The target is a DUF2922 domain-containing protein from Eubacteriales.

Target sequence (residues cited without a prefix): MKLWIKTYVGDKITNSIVLSKKGVSRDVFDEMLKEAVDAFDLSTPVVLSQHFHHFANYNSVKFLPRDFVEPVDFDKLVVENVKED

Starting antibody Fv (heavy chain H:, light chain L:, each numbered sequentially): VH: DVQLQESGPSLVKPSQTLSLTCSVTGDSSNILYWSWIRKFPGNRLEYMGFVDVDDETEYNPSLKSRISITRDTSKNQYYLDLNSVTTEDTATYYCANGSLEYWGQGTLVTVSA VL: DIVLTQSPATLSVTPGNSVSLSCRASQSVDDYLHWYQQKSHESPRLLIKYASQSLSGIPSRFSGSGSGTDFTLSINSVETEDFGMYFCQQDLSSLSTFGGGTKLEIK

Predicted complex (target, then binder):
């Protein structure tokens, strides 16, 4: 699984990372998200089952400031599957 | 490049279990959720539930005591079992991926004595 | 459950004219609303995802708009191959629901 994980303010990307790991599962997704937010010096957002469902079905999912326990200074964090169809 | 095809009986008697198979061919490596949907006479669609890549399931509450969705990755097949059917379960049954972008052709199942 | 109410139930149109189909949700679904076409003896075909996002292979005359509870599918200059059923579908949570459909038919 190859993910592009970004934070946005408006249309501007403010953090960006590309990660690759073997496997396709909720556990692998959670692990890669944690690695990305650690790299951005952020806490891990609350991940609900619908987040992985939307990521799996639409190759993209967004996390909003309300999904983070601590305040954040961006409008959204986006996880995008960049592996080709 | 992915194709889904439903198979199973077209006629089932009341109180029996309706069992259908979805066979998947082509490149399914990016498909992580497998869904069943049915269309009743009169064009009403009902989402029945799914199984995901971790074998986790979620079912429509109206069906949860009667429905089972499972998969066999070695055969690239996904299954629907609907127990204790009545004539109200007469419908065209579809398998689809999670985003409902790829659909099988559908199979009409009639529940009749 | 989230109920999707589609209107009108039947829409008669002369080819070349434009139409709008409505889908109203009983509670906000944000932009997790998708549109499908189903012609006789065919499987549903995804037209629009996330209220307004276009898909490869879908004619540009199909467009979607709305968010929250009120959604519209627009067909600009209807063609004869467009006649059939149109459904909205929401998946705000993992379990989807569908609208009752709009039948688009030739006037």
């Amino acid at each position: 699984m190859k993910l592009w994980i970004k934070t946005y303010v408006g249309d501007k990307i403010t953090n960006s990372i590309v990660l690759s790991k073997k496997g396709v599962s909720r556990d692998v997704f959670d692990e890669m998200l944690k690695e990305a937010v650690d790299a951005f010096d952020l806490s891990t957002p609350v991940v609900l089952s619908q987040h992985f469902h939307h990521f799996a079905n639409y190759n993209s999912v967004k996390f909003l400031p309300r999904d983070f326990v601590e305040p954040v200074d961006f409008d959204k964090l986006v996880v995008e599957n960049v592996k080709e169809d | 490049d992915v194709q889904l095809q439903e198979s199973g009986p077209s006629l089932v008697k009341p109180s029996q279990t309706l069992s259908l198979t979805c066979s998947v061919t082509g490149d399914s490596s990016n498909i992580l959720y497998w869904s069943w949907i049915r269309k009743f006479p009169g064009n009403r669609l009902e989402y029945m539930g799914f199984v995901d890549v971790d074998d986790e399931t979620e079912y429509n509450p109206s069906l949860k005591s009667r429905i089972s969705i499972t998969r066999d990755t070695s055969k690239n097949q996904y299954y629907l079992d609907l127990n204790s059917v009545t004539t109200e379960d007469t419908a065209t049954y579809y398998c689809a991926n999670g985003s409902l972008e790829y659909w099988g052709q559908g199979t009409l199942v009639t529940v009749s004595a | 459950d989230i109920v999707l109410t589609q209107s009108p139930a039947t829409l008669s149109v002369t080819p070349g004219n434009s139409v709008s189909l409505s889908c109203r949700a009983s509670q906000s679904v944000d932009d997790y609303l998708h549109w499908y076409q189903q012609k006789s003896h065919e499987s549903p075909r995804l037209l629009i995802k996330y209220a307004s996002q276009s898909l490869s292979g879908i004619p540009s005359r199909f467009s979607g708009s709305g968010s929250g509870t009120d959604f519209t599918l627009s067909i600009n200059s209807v063609e004869t191959e467009d006649f059939g059923m149109y459904f909205c579908q929401q998946d705000l949570s993992s379990l989807s629901t569908f609208g009752g459909g709009t039948k688009l038919e030739i006037k």

All structures and binding effects described here are computed predictions, and nothing has been measured.

## Step 1: H:N30 and L:D30

What happens when two peripheral CDR residues become more hydrophobic, through H:N30→Y/L:D30→I?

Result: The variant ranks lower. Originally H:N30 only grazes the target's A56, and L:D30 its R66. The variant cannot be placed reliably on the target, so contacts offer no explanation. The start remains the working design.

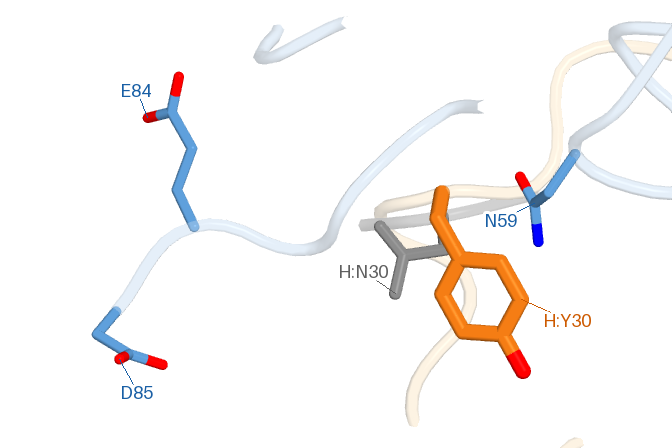
H:N30→Y near target N59, E84 and D85, with the old side chain gray, the new one orange and the target blue. These views use one predicted model apiece and draw its polar contacts as dashes; the text goes by what most predictions agree on, which may be fewer bonds.

## Step 2: H:N30 and H:D54

How does the same tyrosine fare with a different partner, in H:N30→Y/H:D54→S?

Result: Computed binding goes down. H:D54, in CDR-H2, lies against S25 and hydrogen-bonds to the backbone of R26, which a shorter, uncharged serine might struggle to reach. With the binding geometry again uncertain, neither replacement can be singled out, and both are dropped.

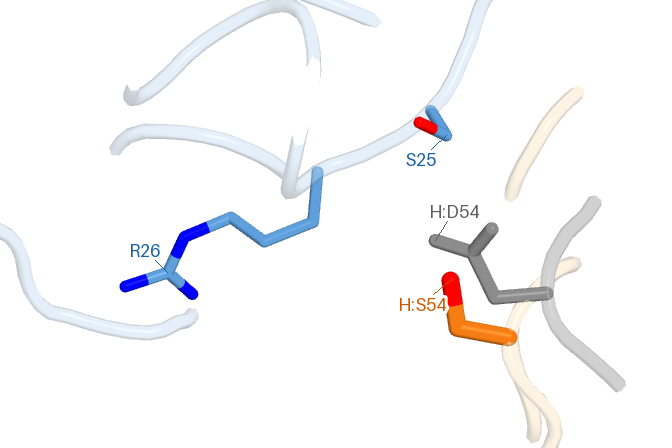
H:D54→S beside target S25 and R26.

## Step 3: L:D31 and L:Y32

What does L:D31→Y/L:Y32→F do in CDR-L1?

Result: This pair is predicted to bind worse. L:D31 sits at the edge of contact with K62, while L:Y32 rests on H54. The replacements remove a negative charge near a lysine and the hydroxyl of L:Y32. Either might matter, but no dependable model of the complex emerges, and the start stands.

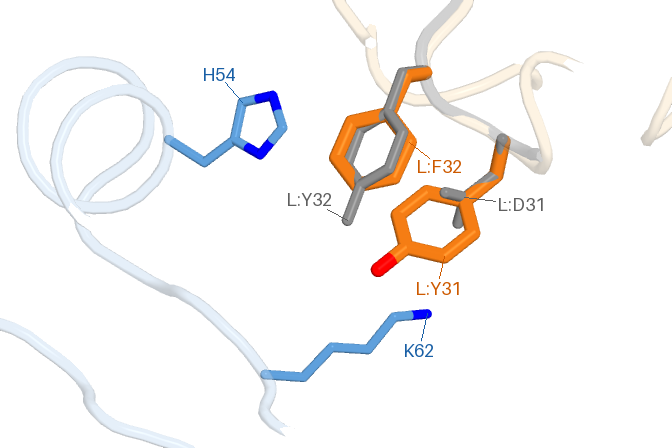
L:D31→Y/L:Y32→F near target H54 and K62, with the variant laid onto the earlier design's pose.

## Step 4: H:Y33

What follows when H:Y33→N trades a CDR-H1 ring for a small amide?

Result: Computed binding goes up sharply. The tyrosine lay against F52, H53 and A56 on a target helix. Asparagine still touches A56 and hydrogen-bonds to H53 and N57. Nearby, H:N30 engages N59 and H:D27 forms a salt bridge with K83, although H:S99 leaves N57. A compact polar group probably suits these polar neighbors and lets the loop settle. This becomes the working design.

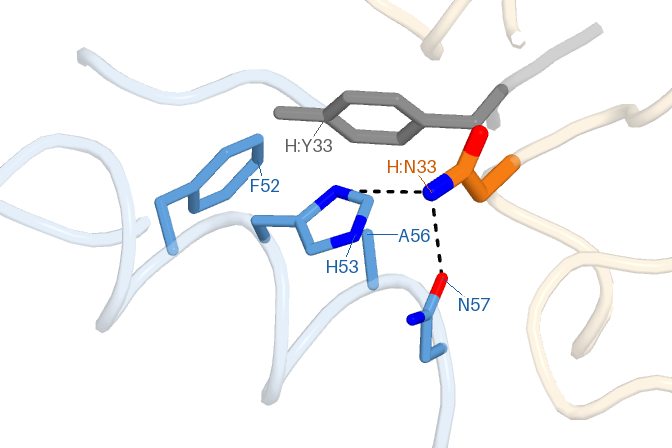
H:Y33→N among target F52, H53, A56 and N57.

## Step 5: H:L32

What is the effect of H:L32→Y next door?

Result: The design ranks lower. Leucine nestles among V24, F55 and A56. Tyrosine keeps V24 and A56 and hydrogen-bonds to N81, but gives up F55. CDR-H3 gains contact with N57, while H:N30, H:N33 and L:D91 lose packing. The gains apparently fall short in this setting, so leucine stays.

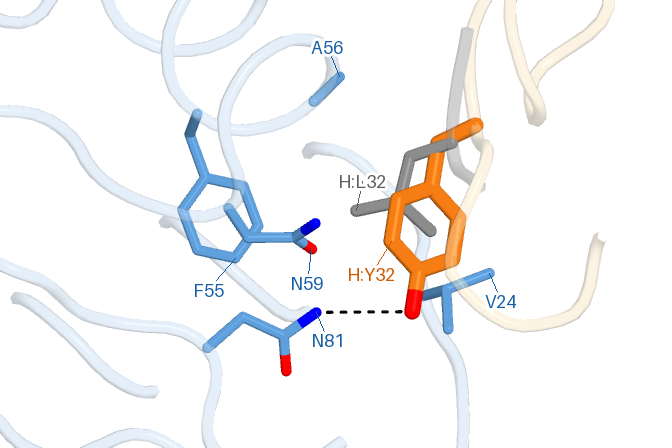
H:L32→Y with target V24, F55, A56, N59 and N81.

## Step 6: L:Y50

How does the CDR-L2 replacement L:Y50→V turn out?

Result: It is predicted to bind worse. L:Y50 lies against the target's Y58, whereas valine makes no lasting contact. The short, branched side chain probably cannot reach the ring, and tyrosine is retained.

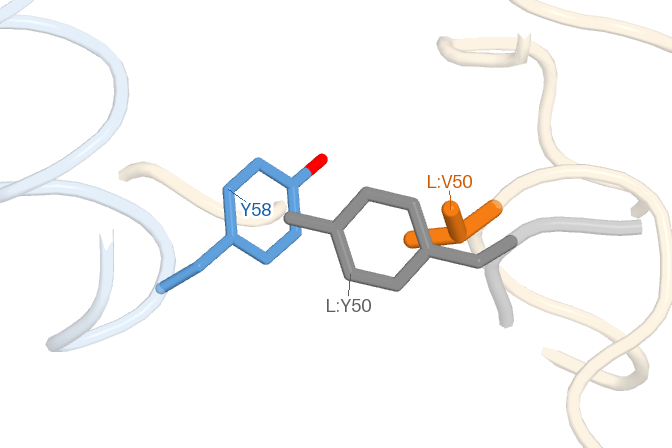
L:Y50→V beside target Y58.

## Step 7: L:L92 and L:S94

What comes of L:L92→Y/L:S94→G in CDR-L3?

Result: Computed binding goes down. The backbones of L:L92 and L:S94 hydrogen-bond to H54 and H53 respectively, and the serine also rests on H53. Afterward, tyrosine merely brushes Q50, H54 and R66, and glycine has no stable contact. Side chains can evidently influence backbone bonds, perhaps by shaping the loop. The pair is discarded.

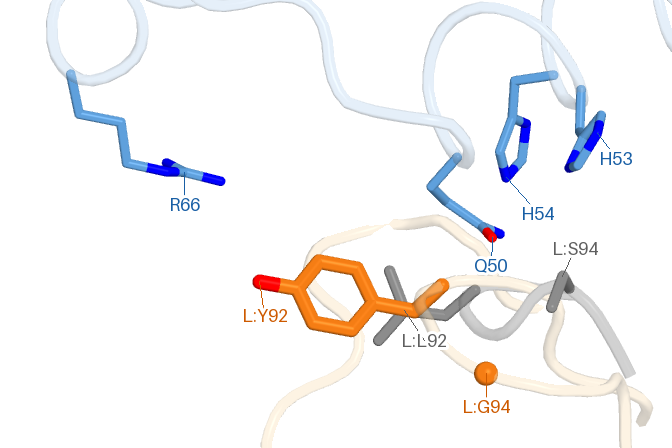
L:L92→Y/L:S94→G near target Q50, H53, H54 and R66.

## Step 8: H:D54 and H:S99

What do two large aromatics do, in H:D54→W/H:S99→Y?

Result: The variant ranks lower. Tryptophan spreads over S25, R26, F52 and A56, exchanging the aspartate's bond to the R26 backbone for one to the V24 backbone. In CDR-H3, tyrosine adds N57 to the serine's contact with Y58. However, H:N30 loses packing on N59, H:L32 leaves V24, and H:N33 loses its bond to H53. The bulk may displace CDR-H1, and neither replacement is kept.

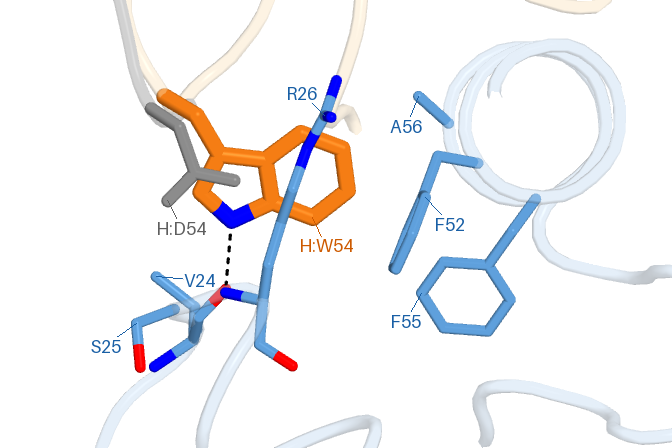
H:D54→W with target V24, S25, R26, F52 and A56.

## Step 9: H:N30 and H:L32

What happens when the tyrosine from step 5 returns in H:N30→R/H:L32→Y?

Result: The pair is predicted to bind better. Arginine preserves the asparagine's backbone bond to N59, and its long side chain reaches the N81 backbone and lies along K83. Tyrosine again trades F55 for a bond to N81. The H:D27 salt bridge and the H:N33 bond to H53 disappear.

Since tyrosine alone ranked lower, arginine makes the difference here, perhaps by helping secure N81. Arginine is never tried alone, and both enter the working design.

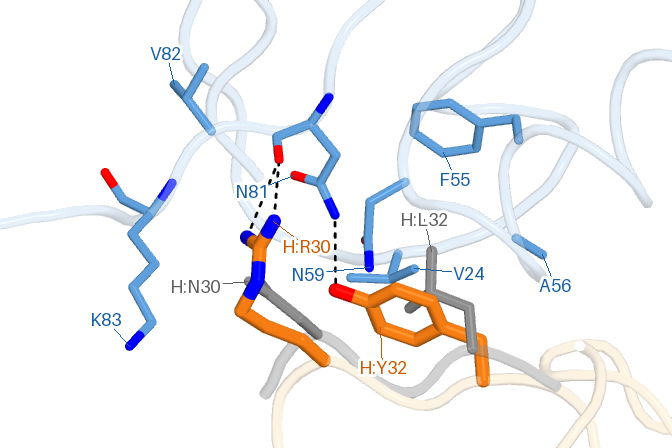
H:N30→R/H:L32→Y with target V24, A56, N59, N81 and K83.

## Step 10: H:R30 and L:Y32

Where does H:R30→G/L:Y32→E leave the design?

Result: It ranks far lower. Glycine removes the side chain that reached N81 and K83, while glutamate puts a charge where a ring met H54. Both are plausible costs, but the variant has no trustworthy bound arrangement in which to examine them. The working design is unchanged.

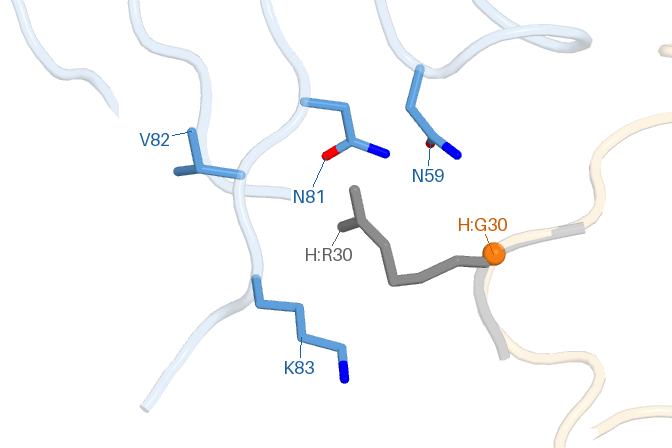
H:R30→G near target N59, N81 and K83, with the variant laid onto the earlier design's pose.

## Step 11: H:Y32 and H:D54

How do two leucines perform, in H:Y32→L/H:D54→L?

Result: Computed binding goes down steeply. H:L32 touches only A56, without the tyrosine's V24 contact or N81 bond. H:L54 meets F52 instead of S25 and R26, and H:V53 slips off V24 and F52. Leucine side chains cannot hydrogen-bond, which may loosen this whole edge of the interface. Neither is adopted.

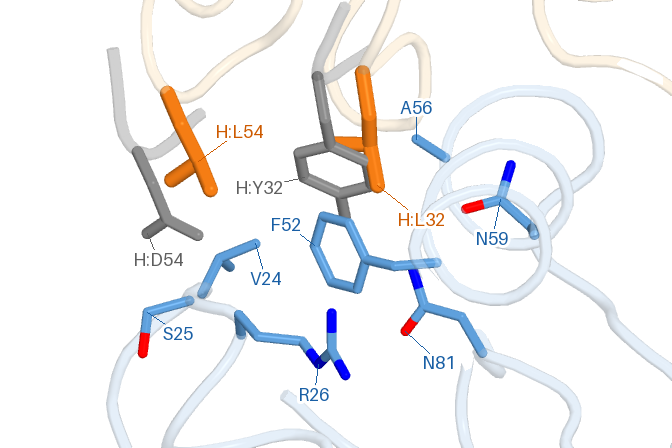
H:Y32→L/H:D54→L with target V24, S25, R26, F52, A56 and N81.

## Step 12: L:Y50 and L:S94

What do the two amides of L:Y50→N/L:S94→Q bring?

Result: The design is predicted to bind worse. Where serine now only skims H53, glutamine engages it fully and hydrogen-bonds to S49. Asparagine, however, loses the tyrosine's hold on Y58, and L:H34 stops packing there too. As with valine, uncovering Y58 is the likely cost, though the pair is not separated. Both are set aside.

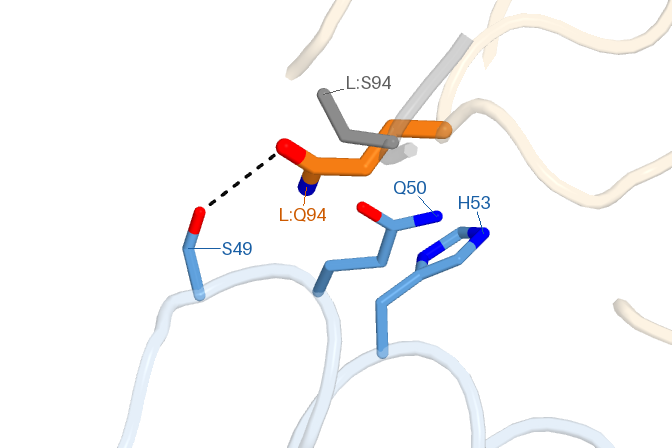
L:S94→Q near target S49, Q50 and H53.

## Step 13: H:F50

What difference does one hydroxyl make, in H:F50→Y?

Result: The variant ranks lower. Either ring rests against H53 from this CDR-H2 position, and the variant even gains hydrogen bonds elsewhere, to H53 and N57. The contacts do not account for the outcome, and phenylalanine stays.

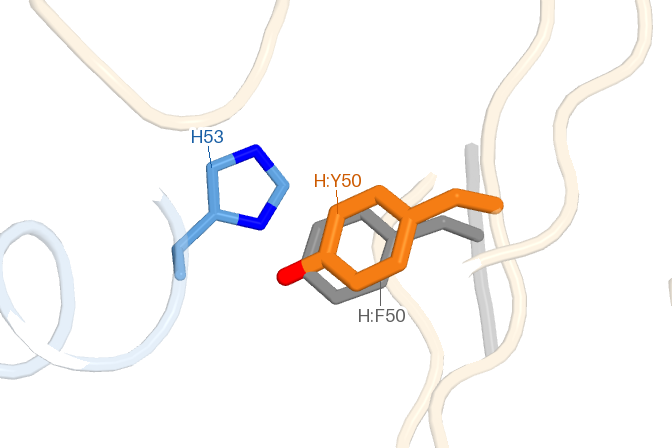
H:F50→Y beside target H53.

## Step 14: H:F50 and H:D52

What about H:F50→L/H:D52→E in the same region?

Result: Computed binding goes down. Leucine gives up the ring's contact with H53, while glutamate bonds to that histidine, which the aspartate scarcely reached. Meanwhile H:D54 loses S25 and R26, and the positive charge of H:R30 comes close to that of K83. These indirect effects may outweigh the new bond, and the pair is dropped.

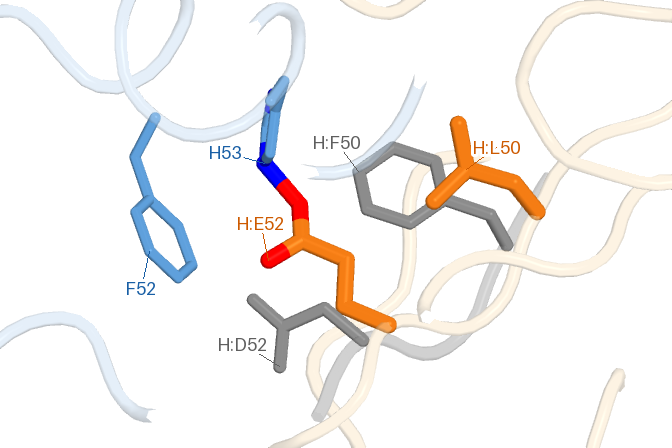
H:F50→L/H:D52→E near target F52 and H53.

## Step 15: H:F50 and L:Y50

How does that leucine fare in H:F50→L/L:Y50→W?

Result: This combination ranks higher. Leucine only grazes H53, but H:D52 now lies against it. Tryptophan takes over the tyrosine's contact with Y58, L:H34 loses its packing there, and L:Y32 gains K62. A broader ring plausibly suits Y58, consistent with the lower ranks of the valine and asparagine variants. Neither replacement is tested alone, so they share the credit and both join the working design.

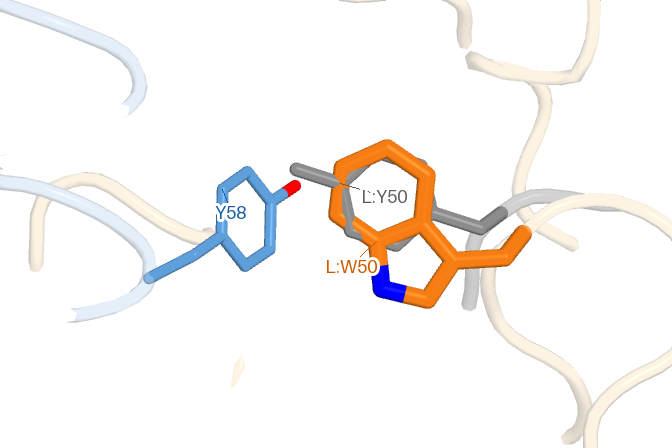
L:Y50→W beside target Y58.

## Step 16: L:Y32 and L:D91

What happens when L:Y32→Q/L:D91→Y removes a ring from CDR-L1 and adds one to CDR-L3?

Result: The variant is predicted to bind much worse. Glutamine hydrogen-bonds to H54 but lacks the tyrosine's packing on H54 and K62. L:Y91 keeps the backbone bond to H54 and still touches Y58, yet loses the aspartate's hydrogen bond to it. Across the interface, H:R30 lets go of N59 and N81, suggesting that the binder shifts. The working design stays.

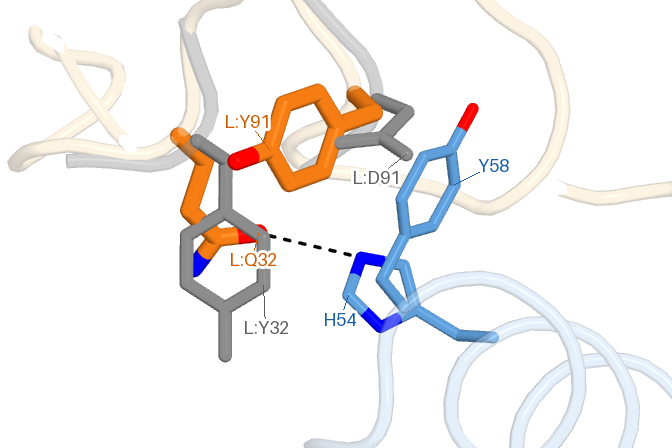
L:Y32→Q/L:D91→Y near target H54 and Y58, with the old binder laid onto the new pose.

## Step 17: H:E56 and L:A51

What is the effect of the conservative pair H:E56→D/L:A51→V?

Result: Computed binding is essentially unchanged. Neither position, in CDR-H2 or CDR-L2, makes sustained contact with the target before or after, which probably explains the indifference. The replacements are not carried forward.

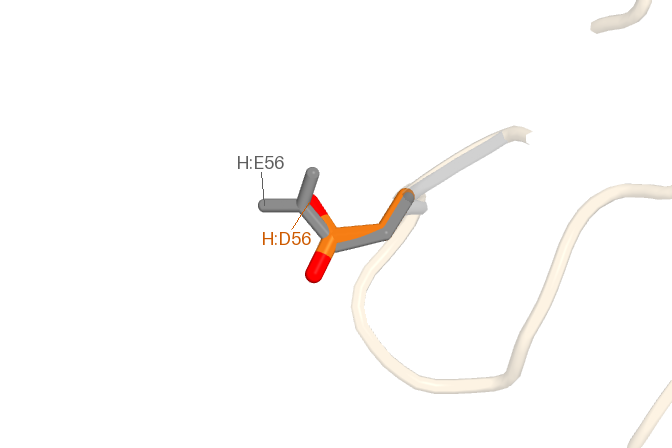
H:E56→D, with no target residue close enough to be drawn.

## Step 18: L:Y32

What does L:Y32→L do on its own?

Result: It ranks far lower. Leucine still touches H54 but no longer reaches K62. L:D91 and L:L92 also lose their backbone bonds to H54, and H:D52 leaves H53. The tyrosine seems to help seat CDR-L3 against the helix, a role that hydrophobicity alone does not fill. It is retained.

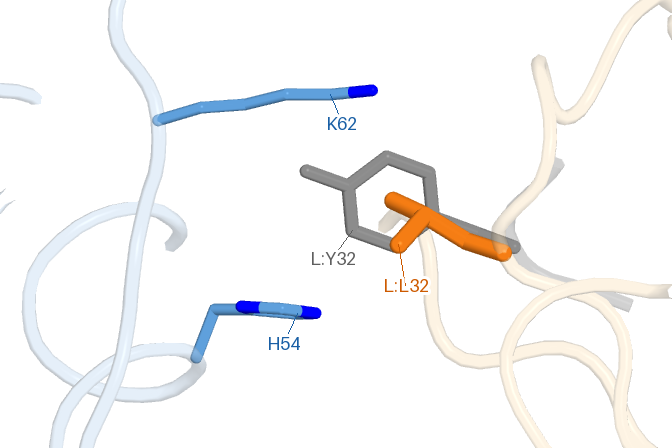
L:Y32→L beside target H54 and K62.

## The final design

The best design overall comes from step 15 and carries H:N30→R/H:L32→Y/H:Y33→N/H:F50→L/L:Y50→W. It is predicted to bind far better than the start, with a confidently modelled interface.

Final sequence: VH: DVQLQESGPSLVKPSQTLSLTCSVTGDSSRIYNWSWIRKFPGNRLEYMGLVDVDDETEYNPSLKSRISITRDTSKNQYYLDLNSVTTEDTATYYCANGSLEYWGQGTLVTVSA VL: DIVLTQSPATLSVTPGNSVSLSCRASQSVDDYLHWYQQKSHESPRLLIKWASQSLSGIPSRFSGSGSGTDFTLSINSVETEDFGMYFCQQDLSSLSTFGGGTKLEIK

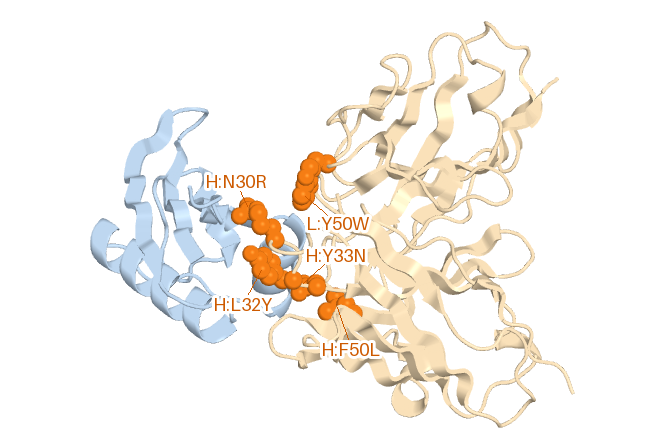
The whole final complex, with the target pale blue, the binder pale orange and side chains that differ from the start as orange spheres.

## What this target wants

The predictions favor a binder centered on the helix bearing H53, H54, N57 and Y58. A small amide at H:33 bonds to N57. Y58 suits a large aromatic at L:50, with hydrogen bonds from L:H34 and L:D91. H54 takes backbone bonds from CDR-L3 and the ring of L:Y32, where every variant lacking tyrosine ranks lower.

Around that center, the predictions favor H:R30 together with H:Y32 toward N59, N81 and K83, and aspartate at H:54 against the R26 backbone. In the final model, H:D52 and L:S94 bond to H53, while L:D30 and L:D31 form salt bridges with R66 and K62.

They disfavor tyrosine at H:33 or H:50, small side chains at L:50, and the pairs that put tryptophan or leucine at H:54. Added contacts alone are a poor guide, since a local gain often comes with losses elsewhere.